Student: The target is a SnoaL-like domain-containing protein from unclassified Rhodospirillaceae.

Target sequence: MVSAEQNRKIVEDAVAKWQLGNPEAFYQILDENVNWTVIGTTEVSGTYTSRQDFIDDAVRKIGKRIDGQVTPKIVDIITEGDRLVFRWDGSGKMADGTPYHNRYSWAMTFKDGKVVEGTAYLDTALVDRLMELPSG

Starting minibinder: NSYERIEPAIKFIREVFKTKDKEDFERFLELLKRAAEKDERFQDLYEAFEEIVENGEYTSNVIYILFDKLEKNGLGVTELLEIIGELMNQ

The two are predicted to dock like this:
């Protein structure tokens, strides 16, 4: 049985890899068939039914408007059973040079060491502003 | 808190892989040597980076060597960040 402590470590190590410049390592903790919801009514809001759809239709669209990457700083990780809430602050630079600072709460359910369901709570007004920038 | 303690190590290591500068890699190698002296599980990582510095192969793919050597020795990136952070504070 994968414990809540093991799930925390999975997230912490994946975040550490992201912090060192490899965000792709983080998305690999999502199950291939993850059910992932981004809250709100932005262009990237909605429910994605696979890891690849989430990457292609949300992560990459945001990334096209970011210079470099959005880099996480862990605020807190709260676990109970197979559920984990990852609270983090994201910092980056929009493609036009404007600072990007968002605050996230990702509520996730683990199964066998992978995230099978999650909901991303965040500042959607900032995401709308970001999405107004041209995609390259 | 514990997450703030490792921030200097994150910034340093991130800069090493971004700039790919010989001086930054040499400083990182010295920290890895000191880490291996404190915890033998870092020895393989130190030896791999010693070879990289000797050969002058400062590429972005080196980060995957870092991940591989940690994993094969039962370490996570968080353990590396903690020991590097301690050593930088000395």
């Amino acid at each position: 049985m994968v414990s809540a402590e093991q799930n925390r470590k999975i997230v912490e190590d994946a975040v550490a890899k992201w912090q060192l410049g490899n965000p792709e390592a983080f998305y690999q903790i999502l199950d291939e068939n993850v059910n992932w919801t981004v809250i709100g009514t932005t262009e990237v809001s909605g429910t994605y039914t696979s890891r690849q759809d989430f990457i292609d239709d949300a992560v990459r669209k945001i990334g096209k408007r970011i210079d470099g990457q959005v880099t996480p700083k862990i605020v807190d990780i709260i676990t109970e059973g197979d559920r984990l809430v990852f609270r983090w602050d994201g910092s980056g630079k929009m493609a036009d040079g404007t600072p990007y600072h968002n605050r996230y709460s990702w509520a996730m359910t683990f199964k066998d060491g992978k995230v099978v369901e999650g909901t991303a709570y965040l500042d959607t007004a900032l995401v709308d502003r970001l999405m107004e920038l041209p995609s390259g | 808190n514990s997450y703030e303690r490792i921030e200097p190590a994150i910034k340093f290591i991130r800069e090493v892989f971004k700039t790919k500068d010989k001086e930054d890699f040499e400083r990182f190698l010295e920290l890895l040597k000191r880490a291996a002296e404190k915890d033998e599980r870092f020895q393989d990582l130190y030896e791999a980076f010693e070879e990289i510095v000797e050969n002058g192969e400062y590429t972005s793919n080196v980060i995957y060597i870092l991940f591989d050597k940690l994993e094969k020795n039962g370490l996570g990136v968080t353990e590396l960040l903690e020991i590097i952070g301690e050593l930088m504070n000395q």

All structures and binding effects here are computed rather than measured.

What does E4P+R14W+F67M do to the starting binder?

Tutor: It is predicted to destabilize the complex severely, leaving no reliable pose. In the starting binder, R14 on helix 1 lies against target L20 and hydrogen-bonds to T71, while F67 on helix 4 rests on target K17 and N22. E4 has no lasting contact, but proline could disturb helix 1. Any of these edits could be responsible, and the start remains the running best.

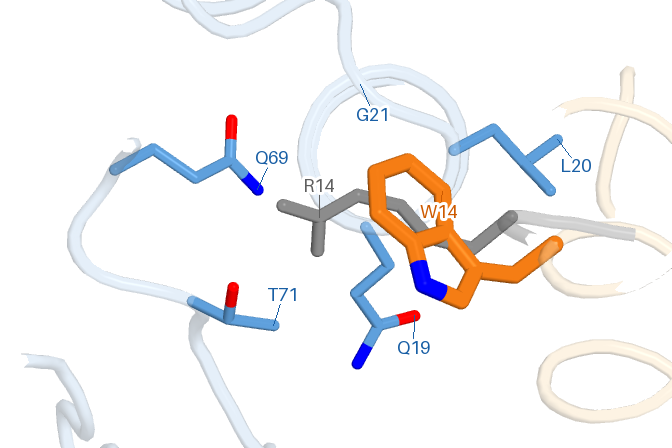
Binder edit R14W near target Q19, L20 and T71, with the old side chain gray, the new one orange and target residues blue. Here and below, any dashes link polar atoms that lie close in one sampled model; the text goes by what most predictions agree on, which may be fewer bonds.

Student: And R14K+F67W+E79R?

Tutor: A large reduction in affinity is expected. The shorter K14 keeps target L20 but loses the hydrogen bond to T71, and W67 trades target N22 for L20. On helix 5, E79R breaks a salt bridge by putting a positive charge where target K9 had a negative partner.

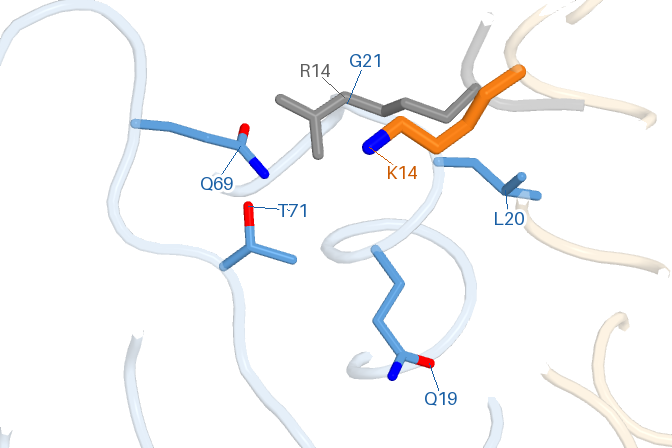
Binder edit R14K near target L20 and T71.

Student: What about E7Q+V77A+T78M?

Tutor: This variant is expected to enhance affinity and becomes the running best. On helix 1, Q7 settles against target K73, which E7 only grazed, and binder E4 gains a salt bridge to that lysine. On helix 5, A77 keeps target A16 but releases K17. M78 gives up threonine's side-chain hydrogen bond to target D13, retaining the backbone one and the contact with E12. Binder R14 also gains a hydrogen bond to the target's Q19 backbone. Alanine and methionine both suit helices, which may help, but no edit is isolated.

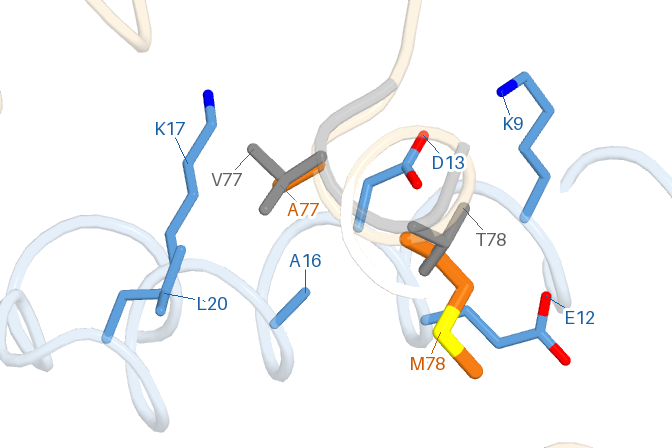
Binder edits T78M+V77A near target E12, D13, A16 and K17.

Student: With those carried forward, what does N1S+I10V+K69T do?

Tutor: Predicted affinity is essentially unchanged, so the running best stays. Binder positions 1, at the chain's start, and 69, on helix 4, make no lasting target contact before or after. On helix 1, V10 meets target Q19 as isoleucine did, so a slightly smaller hydrophobic group seems sufficient.

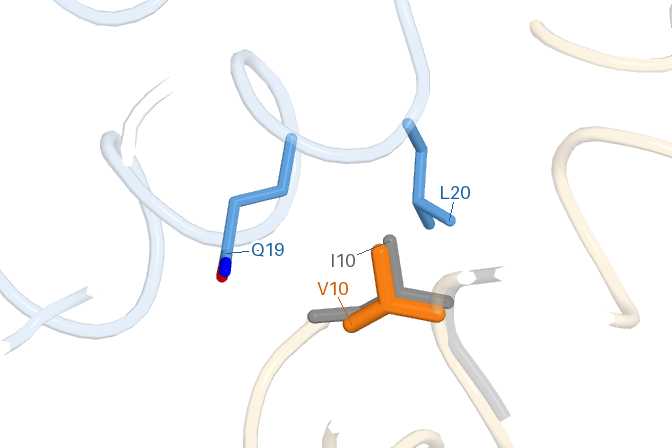
Binder edit I10V near target Q19 and L20.

Student: How does I6W+I10K+A77K fare?

Tutor: It is predicted to destabilize the complex greatly, and no dependable pose emerges. Binder I6, on helix 1, only brushed target Q19, while I10 rested on it and A77 on target A16. Tryptophan adds bulk, and the lysines put long, charged chains in place of nonpolar ones. Crowding or charge burial is plausible, though unconfirmed without a pose.

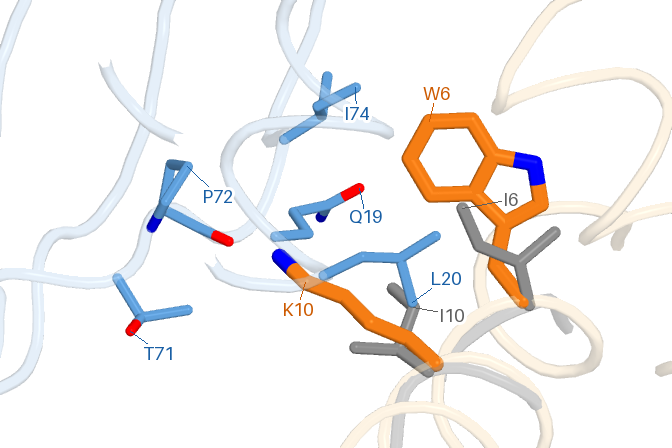
Binder edits I10K+I6W near target Q19, L20 and I74, with the variant laid onto the earlier design's pose.

Student: What happens with R14H+Y64Q+A77Y?

Tutor: Affinity is expected to fall sharply. H14 keeps target L20 but loses the hydrogen bond to the Q19 backbone, and Q64 on helix 4 drops a faint contact with target N22. Y77 still meets target A16 and adds a backbone hydrogen bond to D13, yet binder I10 and I13 lose target Q19 and L20. The bulky tyrosine may be shifting the binder.

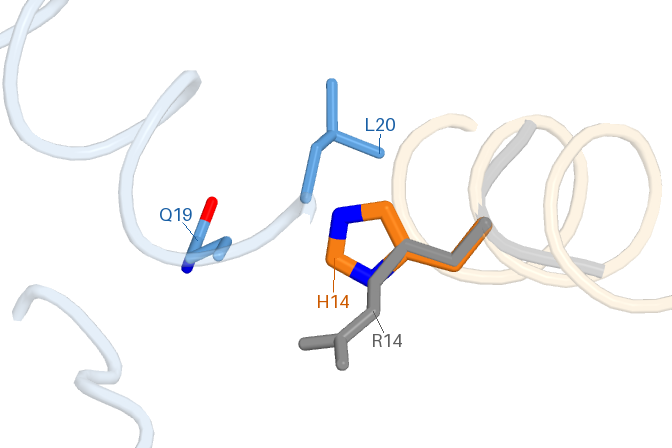
Binder edit R14H near target Q19 and L20, with the old binder laid onto the new pose.

Student: And L66A+A77G+M78F?

Tutor: No real change in affinity is expected, and the edits are not kept. A66 on helix 4 loses a marginal contact with target L20, and G77 only skims D13 and A16. F78 lies against target E12 and D13, preserving the backbone hydrogen bond. Elsewhere, binder I63 leaves target L20 while F17 reaches it, and binder E71 pairs with target K17, so gains may offset losses.

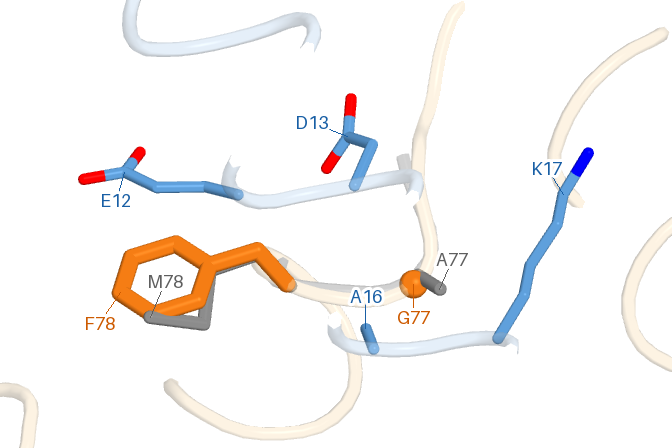
Binder edits M78F+A77G near target E12, D13 and A16.

Student: What is the prediction for F67V+M78L+L81R?

Tutor: Severe destabilization of the complex is predicted, with no trustworthy pose. In the running best, F67 spans target K17, L20 and N22, M78 meets E12, and L81 on helix 5 covers A16 and L20. Valine has far less reach than phenylalanine, and arginine brings charge to a nonpolar patch. Those seem likelier causes than the conservative M78L.

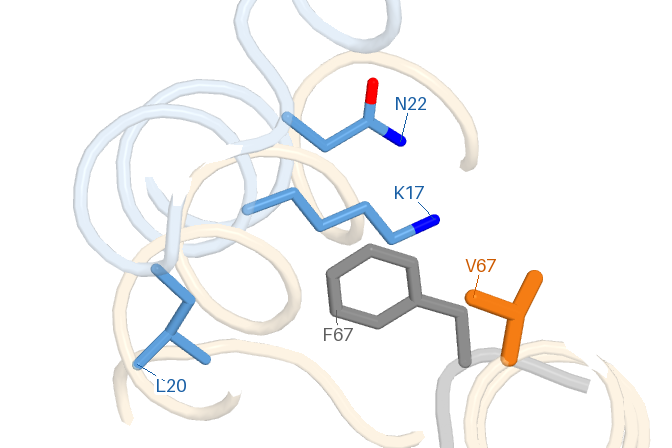
Binder edit F67V near target K17, L20 and N22, with the variant laid onto the earlier design's pose.

Student: How about Y3F+I63R+A77V?

Tutor: It is expected to reduce affinity substantially. Without tyrosine's hydroxyl, F3 on helix 1 loses the hydrogen bond to target E12, and keeps only its contact with I74. R63 on helix 4 exchanges packing against target L20 and G21 for a hydrogen bond to N22. V77 touches more of the target than alanine did, but binder L81 loses target A16 and E79 loses K9, suggesting a poorer overall fit.

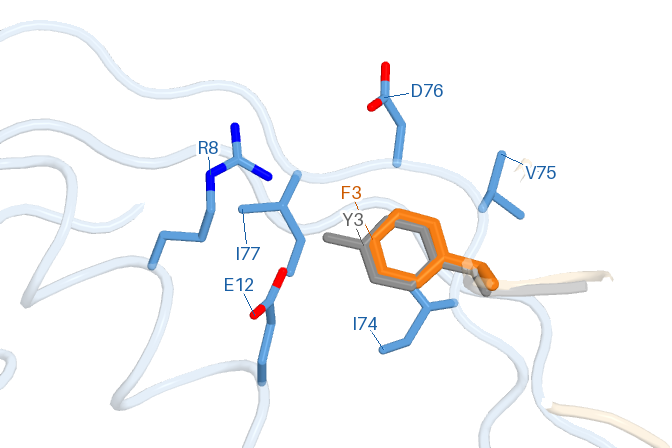
Binder edit Y3F near target E12, I74 and I77.

Student: What does E4Q+I13A+Y64K do?

Tutor: The complex is predicted to be much less stable. Q4 reduces the salt bridge with target K73 to a neutral hydrogen bond, and K64 loses a slight contact with N22. A13, on helix 1, hardly reaches target L20, and binder I63 loses it too. Uncovering that leucine and weakening the charge pairing may both contribute.

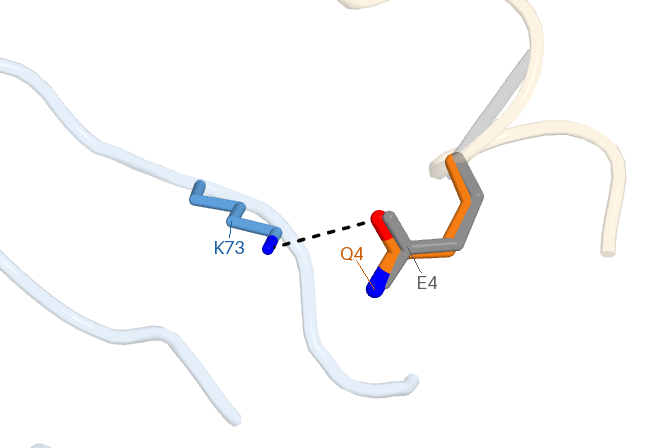
Binder edit E4Q beside target K73.

Student: And L66M+E79D+L87I?

Tutor: This one is predicted to stabilize the complex, making it the running best. D79 keeps the salt bridge with target K9, although it sits near the similarly charged D13. M66 grazes target L20 as leucine did, and position 87 on helix 5 stays out of contact. Binder M78 gains packing against target D13 and A16, while F67 loses L20. Helix 5 may sit more snugly, but the edited residues' own contacts do not explain the gain.

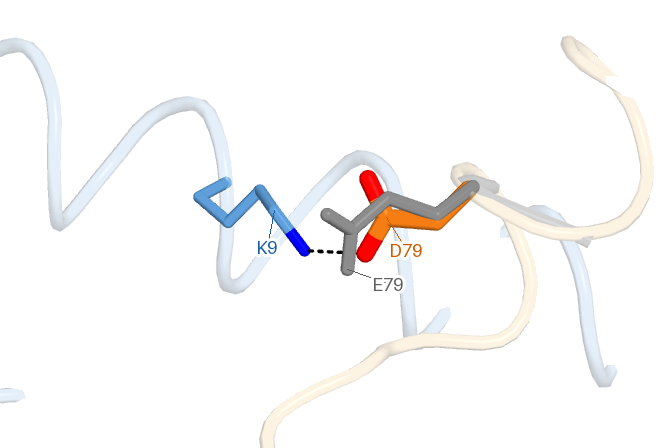
Binder edit E79D beside target K9.

Student: Building on that design, what about I63L+G76K+A77I?

Tutor: A steep drop in affinity is expected. L63 only brushes target L20, where isoleucine sat firmly. K76, in the loop before helix 5, presses on target D13, which glycine just skimmed. I77 extends from target A16 to K17 and L20 and forms a backbone hydrogen bond to D13. Meanwhile, binder M78 loses its own bond to D13 and its packing there and at A16, so the added bulk probably displaces it.

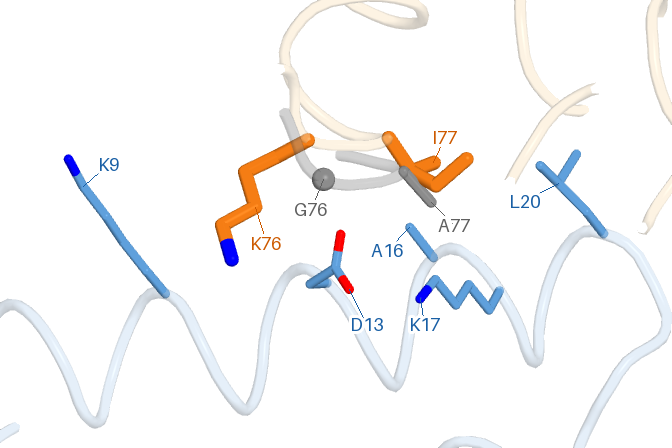
Binder edits A77I+G76K near target D13, A16, K17 and L20.

Student: What comes of I10V+N61E+G85A?

Tutor: The complex is predicted to be about as stable as before, so the running best stands. V10 again preserves the contact with target Q19. Binder positions 61 and 85, on helices 4 and 5, have no steady target contact with either residue.

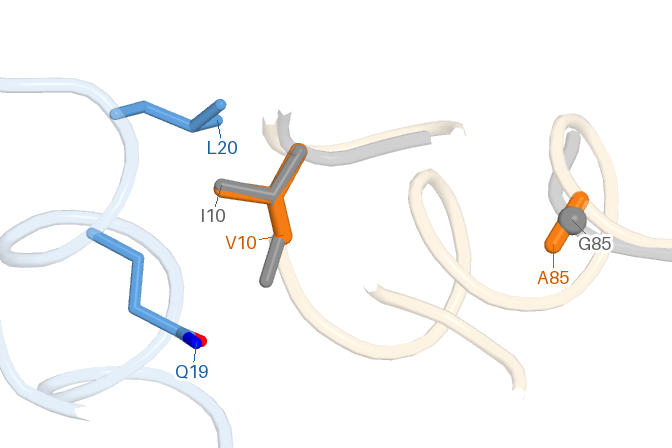
Binder edits I10V+G85A, with target Q19 and L20.

Student: How does Y3V+R14Q+F67S fare?

Tutor: It is expected to reduce affinity drastically, with no credible pose. Binder Y3 engaged target E12 and I74, R14 engaged Q19, L20 and T71, and F67 engaged K17 and N22. Each replacement is smaller, and both aromatic rings disappear, so several anchors probably weaken together.

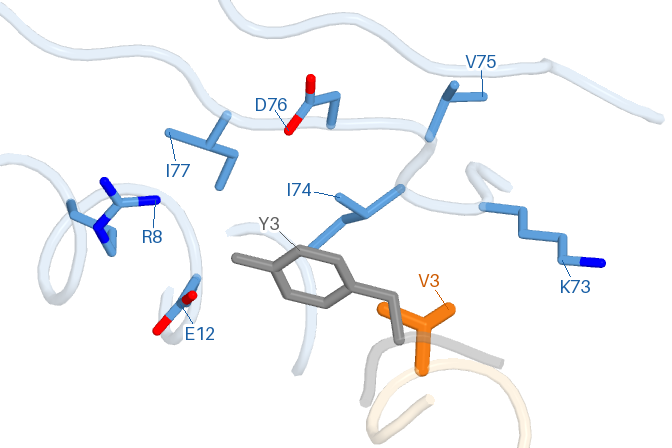
Binder edit Y3V near target E12 and I74.

Student: And I6P+R14Y+M78A?

Tutor: Affinity is expected to stay about level, and the running best is retained. P6 loses only a glancing contact with target Q19. Y14 gives up the hydrogen bonds to target Q19 and T71 but lies against L20 and G21, perhaps compensating with its ring. A78 loses target A16 while keeping E12, D13 and the backbone hydrogen bond. Neither R14 nor M78 appears indispensable.

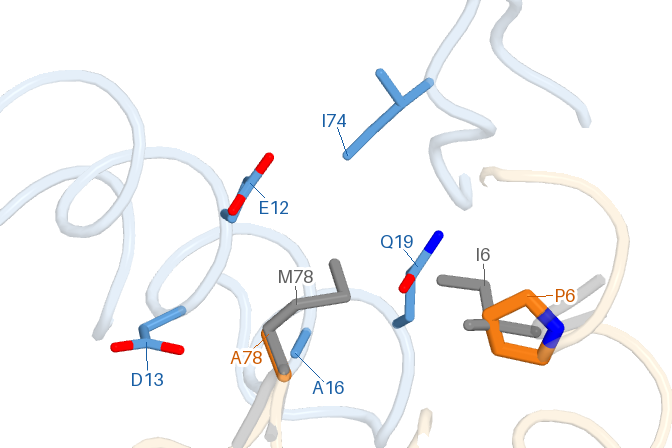
Binder edits M78A+I6P near target E12, D13, A16 and Q19.

Student: What about Y3P+Q7E+A77S?

Tutor: Strong destabilization of the complex is predicted. P3 loses target E12 and I74, E7 loses K73, and binder E4's salt bridge to K73 also disappears. S77 still meets target A16, so the trouble more likely comes from the start of helix 1 letting go of the target's strand.

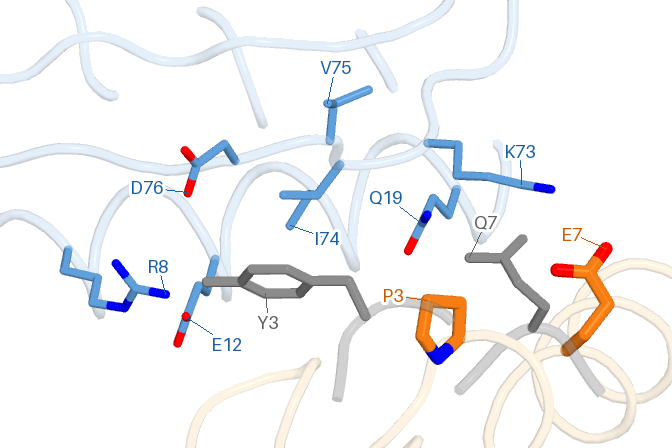
Binder edits Y3P+Q7E near target E12, K73 and I74.

Student: What does I10S+A77V+L81V do?

Tutor: It is expected to reduce affinity considerably. The small, polar S10 only grazes target Q19 and L20, and V81 no longer reaches A16 or L20. V77 adds target K17 and L20, but binder I63 loses L20 and M78 loses packing against D13. Extra bulk at 77 does not appear to replace the lost hydrophobic cover.

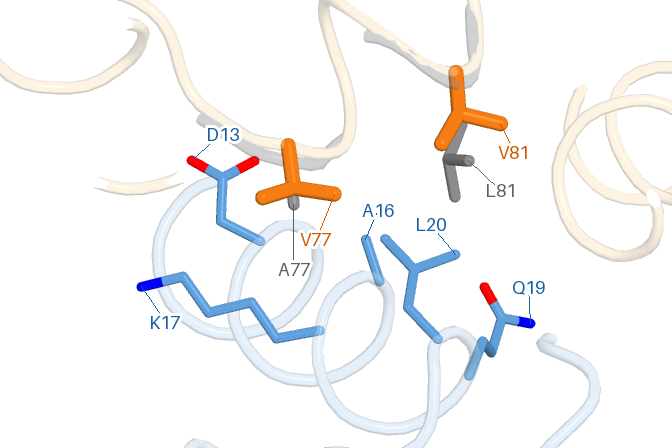
Binder edits A77V+L81V near target A16, K17 and L20.

Student: And E4D+F67D+L81Y?

Tutor: The variant is predicted to destabilize the complex markedly. The shorter D4 loses the salt bridge to target K73, and D67 keeps K17 but loses N22. Y81 retains target A16 and L20 and adds a hydrogen bond to the A16 backbone, yet binder R14 and I63 both leave L20. Losing the phenylalanine ring, or accommodating the tyrosine, may disrupt that cluster.

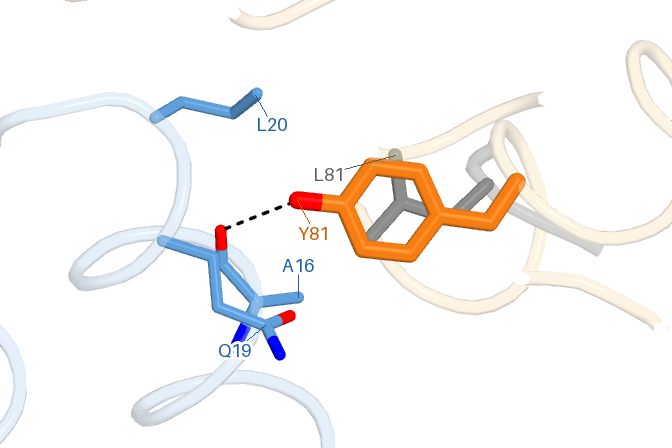
Binder edit L81Y near target A16 and L20.

Student: Which design comes out best overall?

Tutor: The one carrying E7Q+V77A+T78M and L66M+E79D+L87I. It has a confidently modelled interface and is expected to enhance affinity greatly over the start.

Final sequence: NSYERIQPAIKFIREVFKTKDKEDFERFLELLKRAAEKDERFQDLYEAFEEIVENGEYTSNVIYIMFDKLEKNGLGAMDLLEIIGEIMNQ

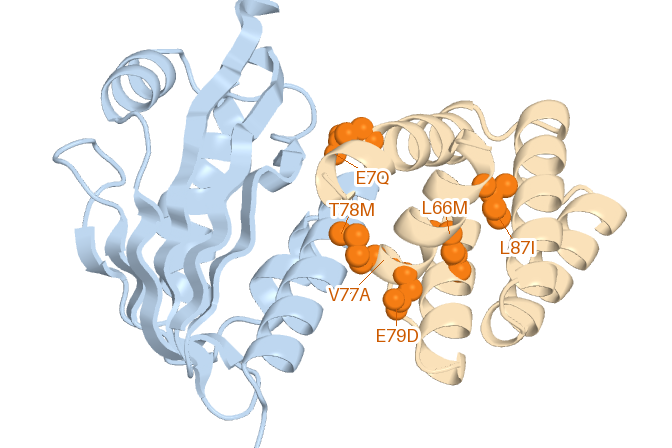
The whole final complex, with the target pale blue, the binder pale orange and side chains that differ from the start as orange spheres.

Student: What does this target want from a binder?

Tutor: Since the edits come in groups, individual preferences are inferences. The predictions favor hydrophobic cover over target A16 and L20, supplied by binder I13, I63 and L81, with F67 against target K17 and N22. Binder position 10 takes isoleucine or valine against target Q19. At 14, arginine offers packing and hydrogen bonds, though tyrosine is tolerated in one combination.

On helix 5, they favor a small residue at 77, with alanine in the best design and glycine tolerated. Position 78 accepts methionine, phenylalanine or alanine, each keeping the backbone hydrogen bond to target D13. An acidic residue at 79 pairs with target K9. On helix 1, they favor Y3 against target E12 and I74, with E4 and Q7 meeting target K73.

The predictions argue against bulk at binder position 77, charged or much smaller residues at the hydrophobic contacts, and replacing Y3 or F67. They favor keeping the existing contacts together, since a new one often comes with losses elsewhere.